# Fitting a nanobody to an archaeal VapC9 protein

A protein surface that mixes hydrocarbon with charge poses a double problem. A binder gains by shielding nonpolar side chains from water, but it pays for any polar group that it buries without a partner. The site considered here, on a VapC9 PIN-like domain-containing protein from Archaea, is such a surface.

The target sequence, which may be one domain of the protein: MDLIIDACGWTAAVDASVNLDHALLPLVGRPTWLVPEGVREELSAIDLQRRGLLLALLDQRATVVEAPEAGLHPDDHIVDLAVQRRAATLTVDRGLKGRLIQAGCPVIEVVDGHRLRRIDP

The starting binder, a nanobody (VHH) of 124 residues: QVQLQQSGGGLVQAGGSLRLSCAASGRTSSIKITGWFRQAPGKEREFVGGILLSYNFTTYADSVRGRFTISRDDAKATVYLQMNSLKPEDTAVYYCATASSVLSLDDEKDYDIWGQGTQVTVSS

This is the structural model for those sequences.
Amino acid sequence: MDLIIDACGWTAAVDASVNLDHALLPLVGRPTWLVPEGVREELSAIDLQRRGLLLALLDQRATVVEAPEAGLHPDDHIVDLAVQRRAATLTVDRGLKGRLIQAGCPVIEVVDGHRLRRIDP
Amino acid sequence: QVQLQQSGGGLVQAGGSLRLSCAASGRTSSIKITGWFRQAPGKEREFVGGILLSYNFTTYADSVRGRFTISRDDAKATVYLQMNSLKPEDTAVYYCATASSVLSLDDEKDYDIWGQGTQVTVSS
């Protein structure tokens, strides 16, 4: 199963020091990590505070997915990609979680500051 | 609480090698990052290199990249700084530091607990 990376989900995972490869294995197996280009752009703004740490870690593992059209909101791209790929999404954004579950897509979130949880439709 | 004990410094000729150790005790599971800093006489303390432990991700100051390597032994809660091809300008007191939060690796203000310092002297 593919995994889509949202900016807030990635930040939460790094903050919690979750070993994603290990923690993801029982939830989604060994996914291909996909990051929408708008999400990567959003992370670059946040990453100024961290001097490039978030992007450096992400770029080791994830494939950037181009937006299908200019100006598409990253959340809209995430939902479209999740449905198209039947993918899970790493996020802690309450609104986006609701949209993904409504669309029939599972969500992976960081909980208790140190572990992952899968939420199924 | 975390405490850090440093070892491994000393005097070495230019071109030589040393390995510094930073052994942690106490609540070592709370440690998220470990950084190495150094302070030469009359200069401000500067970043040398750091590691984000959960990701085994390392980064280094440009002045030491390719010559210094960070490694770890989790069983001993110890992080090492292997220093190769040493130069007289590497002469400094070396400090290890740790943090329980992840903001950056290269800003000394992001580190909570500091080791006592280890003198490294490189003769020409």

Residues are numbered sequentially along each chain, not by an antibody convention. The target's helices present nonpolar W10, A13, V14, A16, L20, L53, A56 and L57 alongside D15, R50 and Q60, while its loops add S17, V18, N19 and R51.

All structures and binding outcomes below come from computation, and none from experiment. Each variant is made from, and compared with, the best design so far, called the template.

## 1. V102K

The first change puts a long, positively charged lysine in place of valine in CDR3, the binder's third variable loop. The starting design cannot be placed reliably on the target, so V102 has no assigned partners. The variant is predicted to bind more weakly and is set aside. Its placement is also uncertain, leaving no contacts to explain the result.

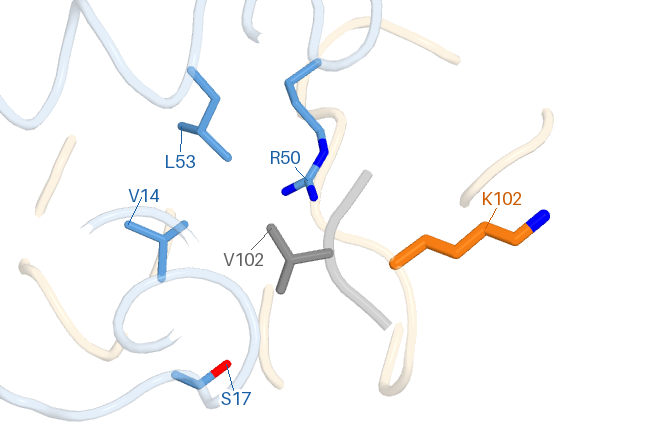
V102K near target V14, S17, R50 and L53, with the old side chain in gray, the new one in orange and target residues in blue. These views use one predicted model apiece and draw its polar contacts as dashes; the text counts only contacts that most of the models share.

## 2. L105V

Binder L105, another CDR3 residue with unknown contacts, is shortened to valine. Computed binding goes down, and the template keeps leucine. Valine has less reach and branches closer to the backbone, but without a dependable complex neither property can be blamed.

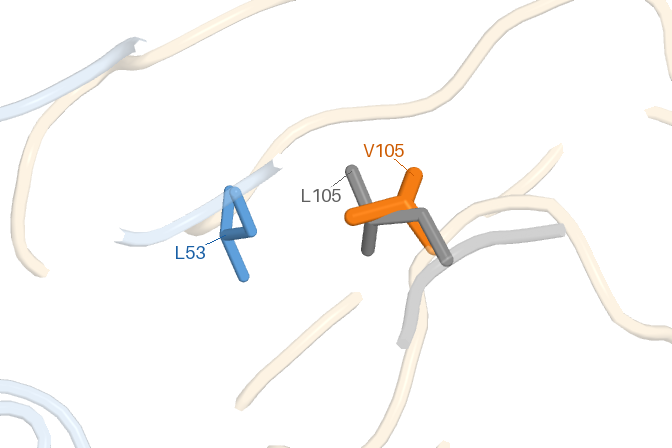
The binder change L105V beside target L53.

## 3. S54N + L103A

This variant enlarges a CDR2 serine to asparagine and trims a CDR3 leucine to alanine. Neither original residue has established contacts. Predicted affinity is lower, so neither change is kept. The binding geometry remains unresolved, and this comparison cannot divide the loss between them.

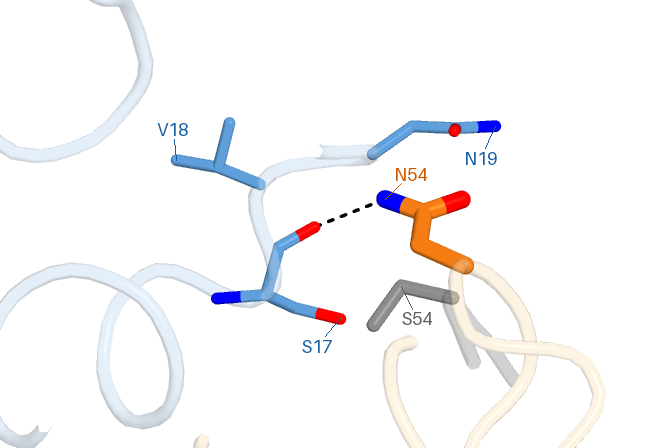
S54N with target S17, V18 and N19.

## 4. F57Y + V102P

Binder F57 in CDR2 gains a hydroxyl group, while V102 becomes proline. What the old side chains touch is undetermined. The pair is predicted to be damaging and is dropped. An added polar group or a constrained backbone could be responsible, but no trustworthy structure emerges to distinguish them.

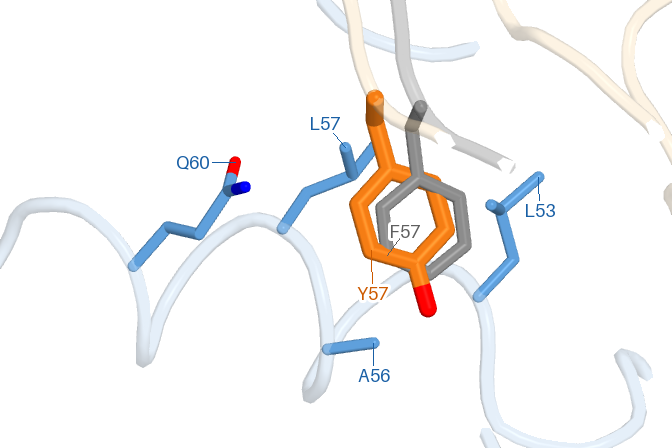
F57Y among target L53, A56, L57 and Q60.

## 5. D107S

Serine removes a negative charge from CDR3, at a position with no defined partner so far. Predicted affinity is about the same, and the template stays as it is. The variant still has no settled orientation, so the result suggests only that this charge matters little in the starting design.

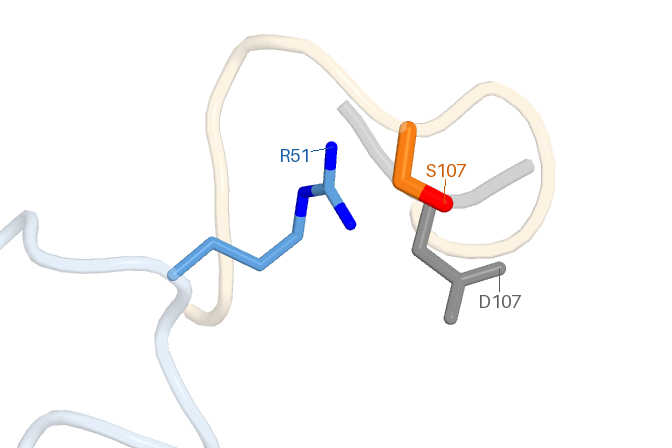
D107S beside target R51.

## 6. S54N

The CDR2 change from variant 3 now appears alone, with the serine's contacts still unknown. It is expected to hurt, and serine stays. Although no reliable interface shows why, asparagine here is sufficient to lower predicted affinity without L103A.

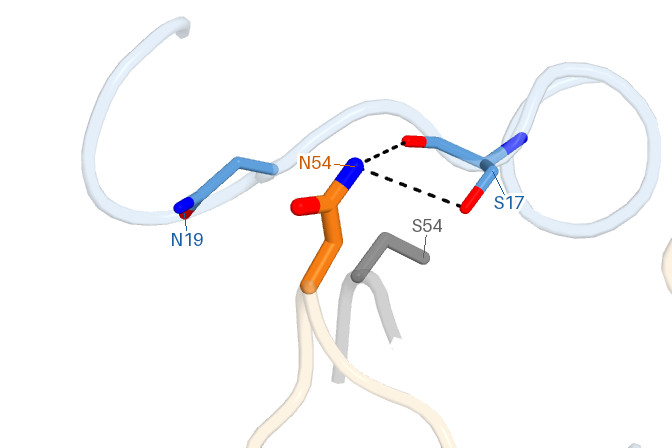
S54N with target S17 and N19.

## 7. Y55F

Binder Y55 in CDR2, whose surroundings are likewise undefined, loses its hydroxyl group and keeps its ring. The variant is predicted to bind far more tightly and becomes the template.

The complex can now be modelled with confidence, and F55 lies against target W10, V14, L20 and L57. These side chains form a largely nonpolar patch. A tyrosine hydroxyl buried there would probably give up its hydrogen bonds to water with little compensation, a cost that phenylalanine avoids.

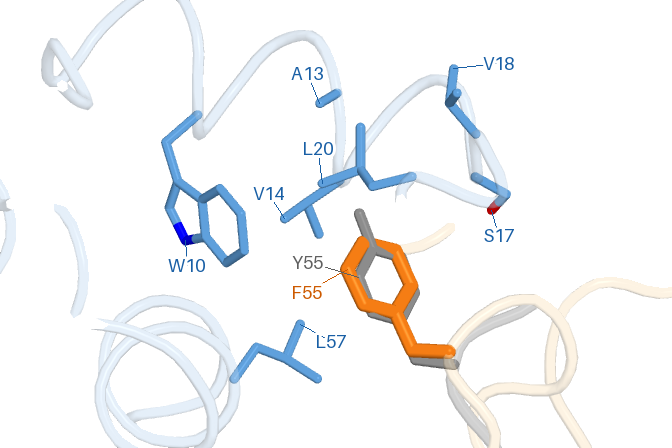
Y55F with target residues including W10, V14, L20 and L57.

## 8. L52T

In the new template, binder L52 in CDR2 rests against target L57. It is changed to the smaller, more polar threonine. Computed binding goes down sharply, so leucine is retained. The variant loses its well-defined placement, which suggests that nonpolar cover of target L57 helps to seat CDR2, though leucine may also support the loop's own shape.

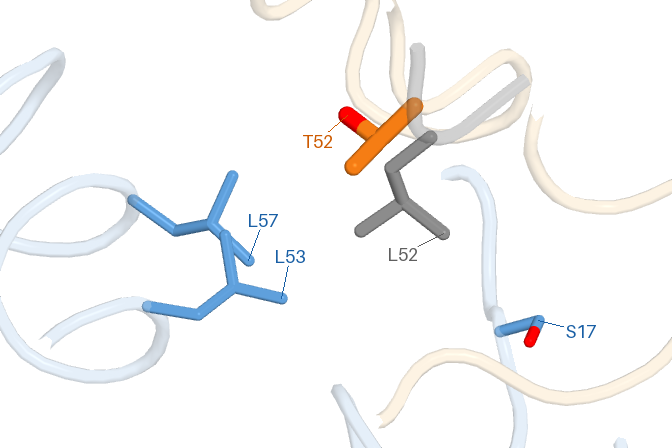
L52T near target S17, L53 and L57.

## 9. L53P + S54A

Two CDR2 neighbors change together. Binder L53 has no persistent contact with the target, whereas S54 touches target S17 and forms a hydrogen bond to its backbone. Predicted affinity is higher, and both changes join Y55F in the template.

P53 also lacks a lasting partner, and A54 still touches target S17 without the hydrogen bond. Elsewhere, binder F55 gains contact with target S17 and a hydrogen bond from its own backbone to target R61, while binder V102 meets target V14. Proline may steady the loop while alanine preserves a close fit, but neither can be credited separately.

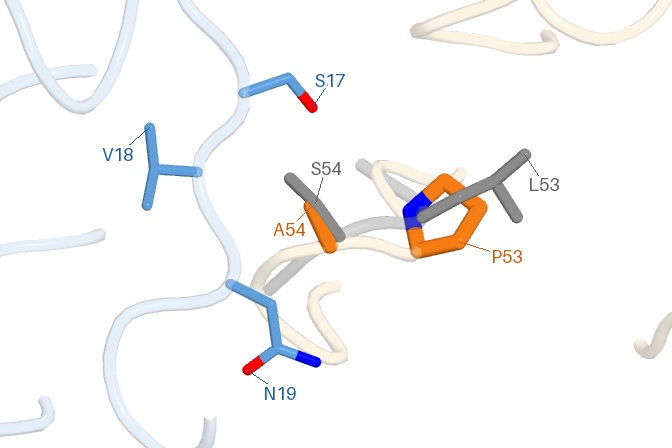
L53P + S54A with target S17, V18 and N19.

## 10. A54N + V102F + L103I + D110F

These changes span CDR2 and CDR3. In the template, A54 touches target S17, V102 touches target V14, and the backbones of V102 and L103 form hydrogen bonds to target R50. Binder D110 has no regular partner.

The variant is predicted to bind far more weakly and is discarded. Its position on the target becomes uncertain. Crowding by the larger residues at binder positions 54 and 102 is plausible, and the asparagine recalls variant 6, but any of the changes could contribute.

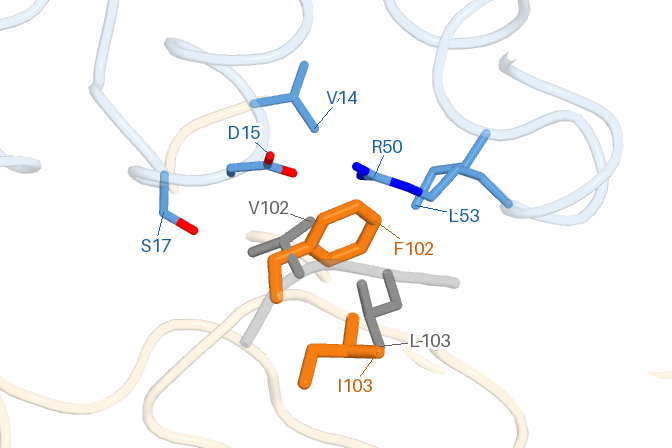
V102F + L103I near target V14, D15, S17, R50 and L53.

## 11. F55Q + L103Y + S104E + L105V

Glutamine replaces the binder ring that contacts target W10, V14, S17, L20 and L57. In CDR3, the changes affect L103, whose backbone bonds to target R50, S104, which touches target R51, and L105, which meets target L53.

Predicted affinity is much lower, and the template is unchanged. No dependable arrangement of the complex remains. A polar amide is probably a poor substitute for phenylalanine on the nonpolar patch, although the CDR3 changes prevent a firm assignment.

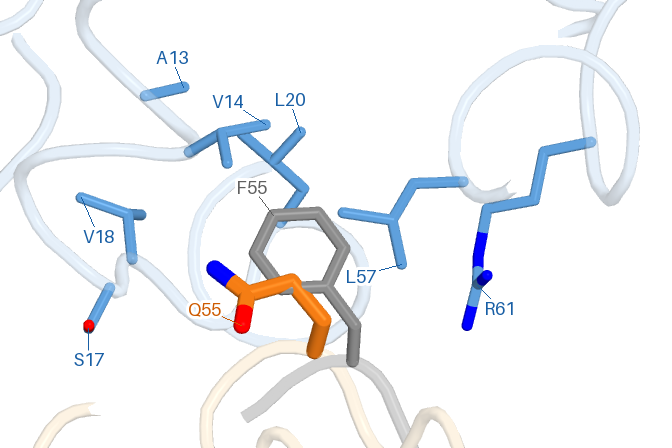
F55Q with target residues including V14, S17, L20, L57 and R61.

## 12. F55E + L103Y + L105R + D107Y

Here charged residues replace binder F55, on the nonpolar patch, and L105, against target L53. Tyrosines replace binder L103 and D107, which contact target R50 and R51 respectively.

The combination is predicted to be severely damaging and is not carried forward. New contacts cannot be assigned. Stripping water from a charge to set it against hydrocarbon is costly, so E55 and R105 are reasonable suspects, though neither is tested alone.

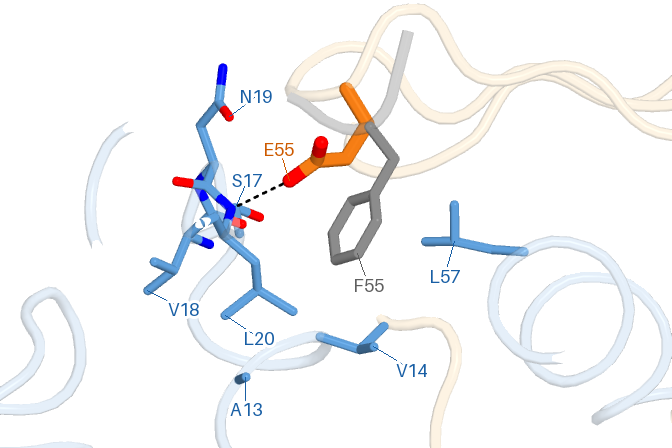
F55E with target residues including V14, S17, L20 and L57.

## 13. L103G

Binder L103 forms its hydrogen bond to target R50 through the backbone. Glycine keeps those backbone atoms and removes the side chain. Computed binding goes down, and the template retains leucine.

G103 only grazes target R50 and L53. Binder V102 also loses its backbone bond to R50, although binder S104 gains contact with that arginine. In this sequence context, glycine may let the loop shift away from a good hydrogen-bonding geometry.

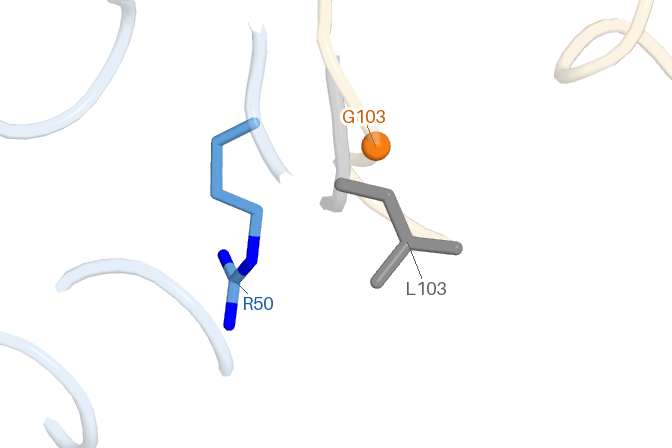
L103G beside target R50.

## 14. A54L + L103D + L105M + D106Q

Before these changes, binder A54 touches target S17, L103 bonds through its backbone to target R50, and L105 lies against target L53. Binder D106, also in CDR3, forms a salt bridge with target R51.

The variant is predicted to bind much more weakly, and none of it is kept. It has no clear binding orientation. Neutral glutamine cannot preserve the salt bridge, and leucine may be too large at position 54, but their shares of the loss are unknown.

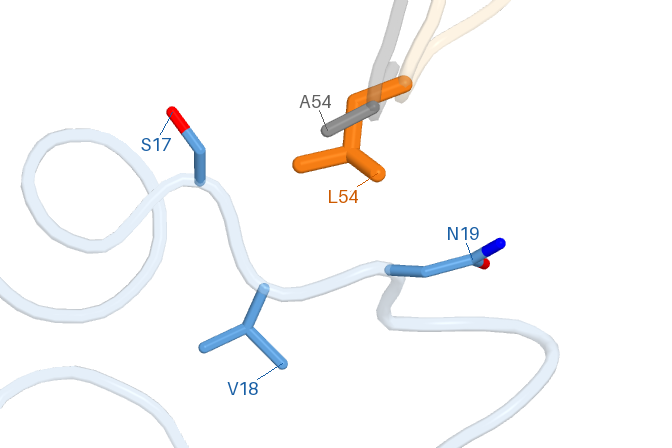
A54L with target S17, V18 and N19.

## 15. A99S + S101K + L103G + D107Q

All of these changes lie in CDR3. Binder A99 and S101 have no sustained target contacts, L103 makes its backbone bond to target R50, and D107 touches target R51. The set is predicted to be advantageous and enters the template whole.

S99 and K101 still lack steady partners, G103 keeps the bond to target R50, and Q107 stays against target R51. Binder K32 gains a hydrogen bond to the backbone of target D15, V102 reaches that same aspartate, and S104 meets target R50. The backbone bonds from binder F55 to target R61 and from V102 to target R50 are lost.

L103G lowers predicted affinity alone, yet here belongs to a favorable set. Its companions may reshape the loop to suit glycine, or may simply outweigh its cost.

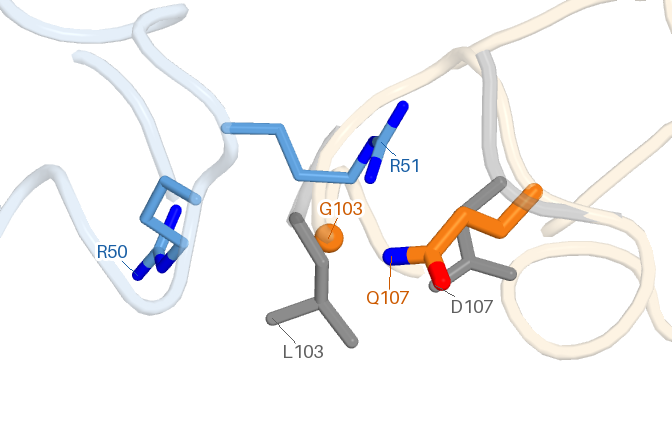
L103G + D107Q with target R50 and R51.

## 16. K32H

Binder K32 in CDR1 touches target S17 as well as bonding to the backbone of target D15. Its replacement by histidine is predicted to be tolerated, with essentially unchanged binding, and the template keeps lysine. H32 lacks the hydrogen bond but lies against target A16 and S17. The added contact may offset the lost bond.

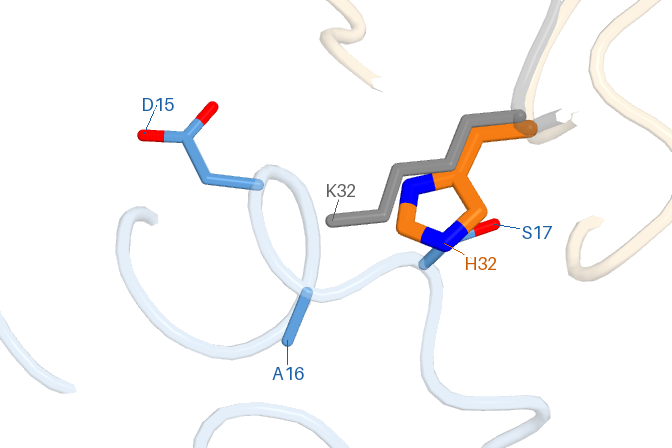
K32H near target D15, A16 and S17.

## 17. K32W

The same lysine, next to target D15 and S17, now becomes tryptophan. Predicted affinity is far lower, so lysine again stays. The binder can no longer be positioned with confidence. Because histidine gives up the hydrogen bond without an evident penalty, the bulk of tryptophan's fused rings is the likelier cause.

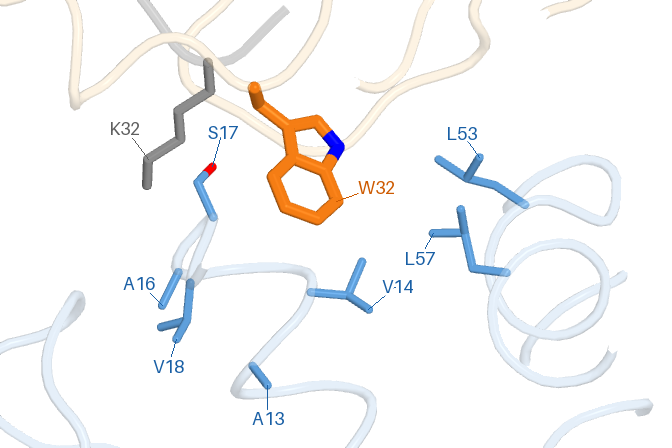
K32W with target residues including V14, A16, S17 and L57.

## The resulting design

The best design overall is variant 15, which carries L53P + S54A + Y55F + A99S + S101K + L103G + D107Q. It has a confidently modelled interface and is predicted to bind far more tightly than the starting nanobody.

Its sequence: QVQLQQSGGGLVQAGGSLRLSCAASGRTSSIKITGWFRQAPGKEREFVGGILPAFNFTTYADSVRGRFTISRDDAKATVYLQMNSLKPEDTAVYYCATSSKVGSLDQEKDYDIWGQGTQVTVSS

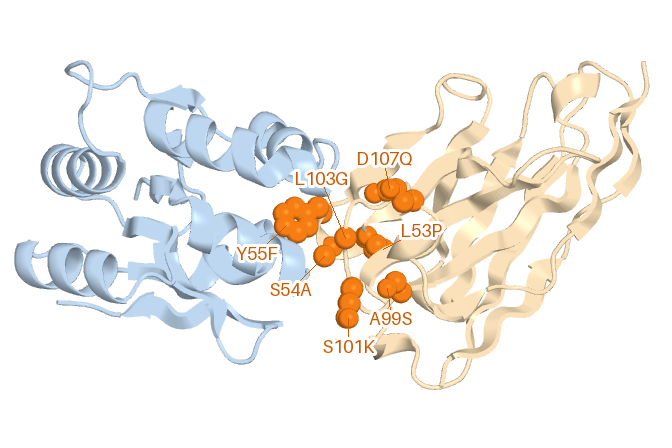
The whole final complex, with the target in pale blue, the binder in pale orange and side chains that differ from the start as orange spheres.

## What this target wants from a binder

The predictions favor nonpolar CDR2 side chains against the target's helices. The clearest case is phenylalanine at binder position 55, covering target W10, V14, L20 and L57, together with leucine at 52 against target L57. Binder F57 extends this surface across target L53, A56, L57 and Q60, although its role is never isolated. Beside target S17, a small residue at 54 appears best, with alanine favored in combination with proline at 53.

In CDR3, the favored design sets nonpolar V102 and L105 against target V14 and L53, and meets the arginines with polar groups. The backbone of binder residue 103 bonds to target R50, while binder D106 pairs with target R51, which S104 and Q107 also touch. Glycine at 103 is supported only together with A99S + S101K + D107Q. In CDR1, either lysine or histidine suits position 32.

The predictions argue against tyrosine at 55, threonine at 52, asparagine at 54 and tryptophan at 32, and, in the starting design, against lysine at 102 and valine at 105. Less directly, the combined changes warn against putting polar or charged side chains on the nonpolar patch and against removing the salt bridge to target R51.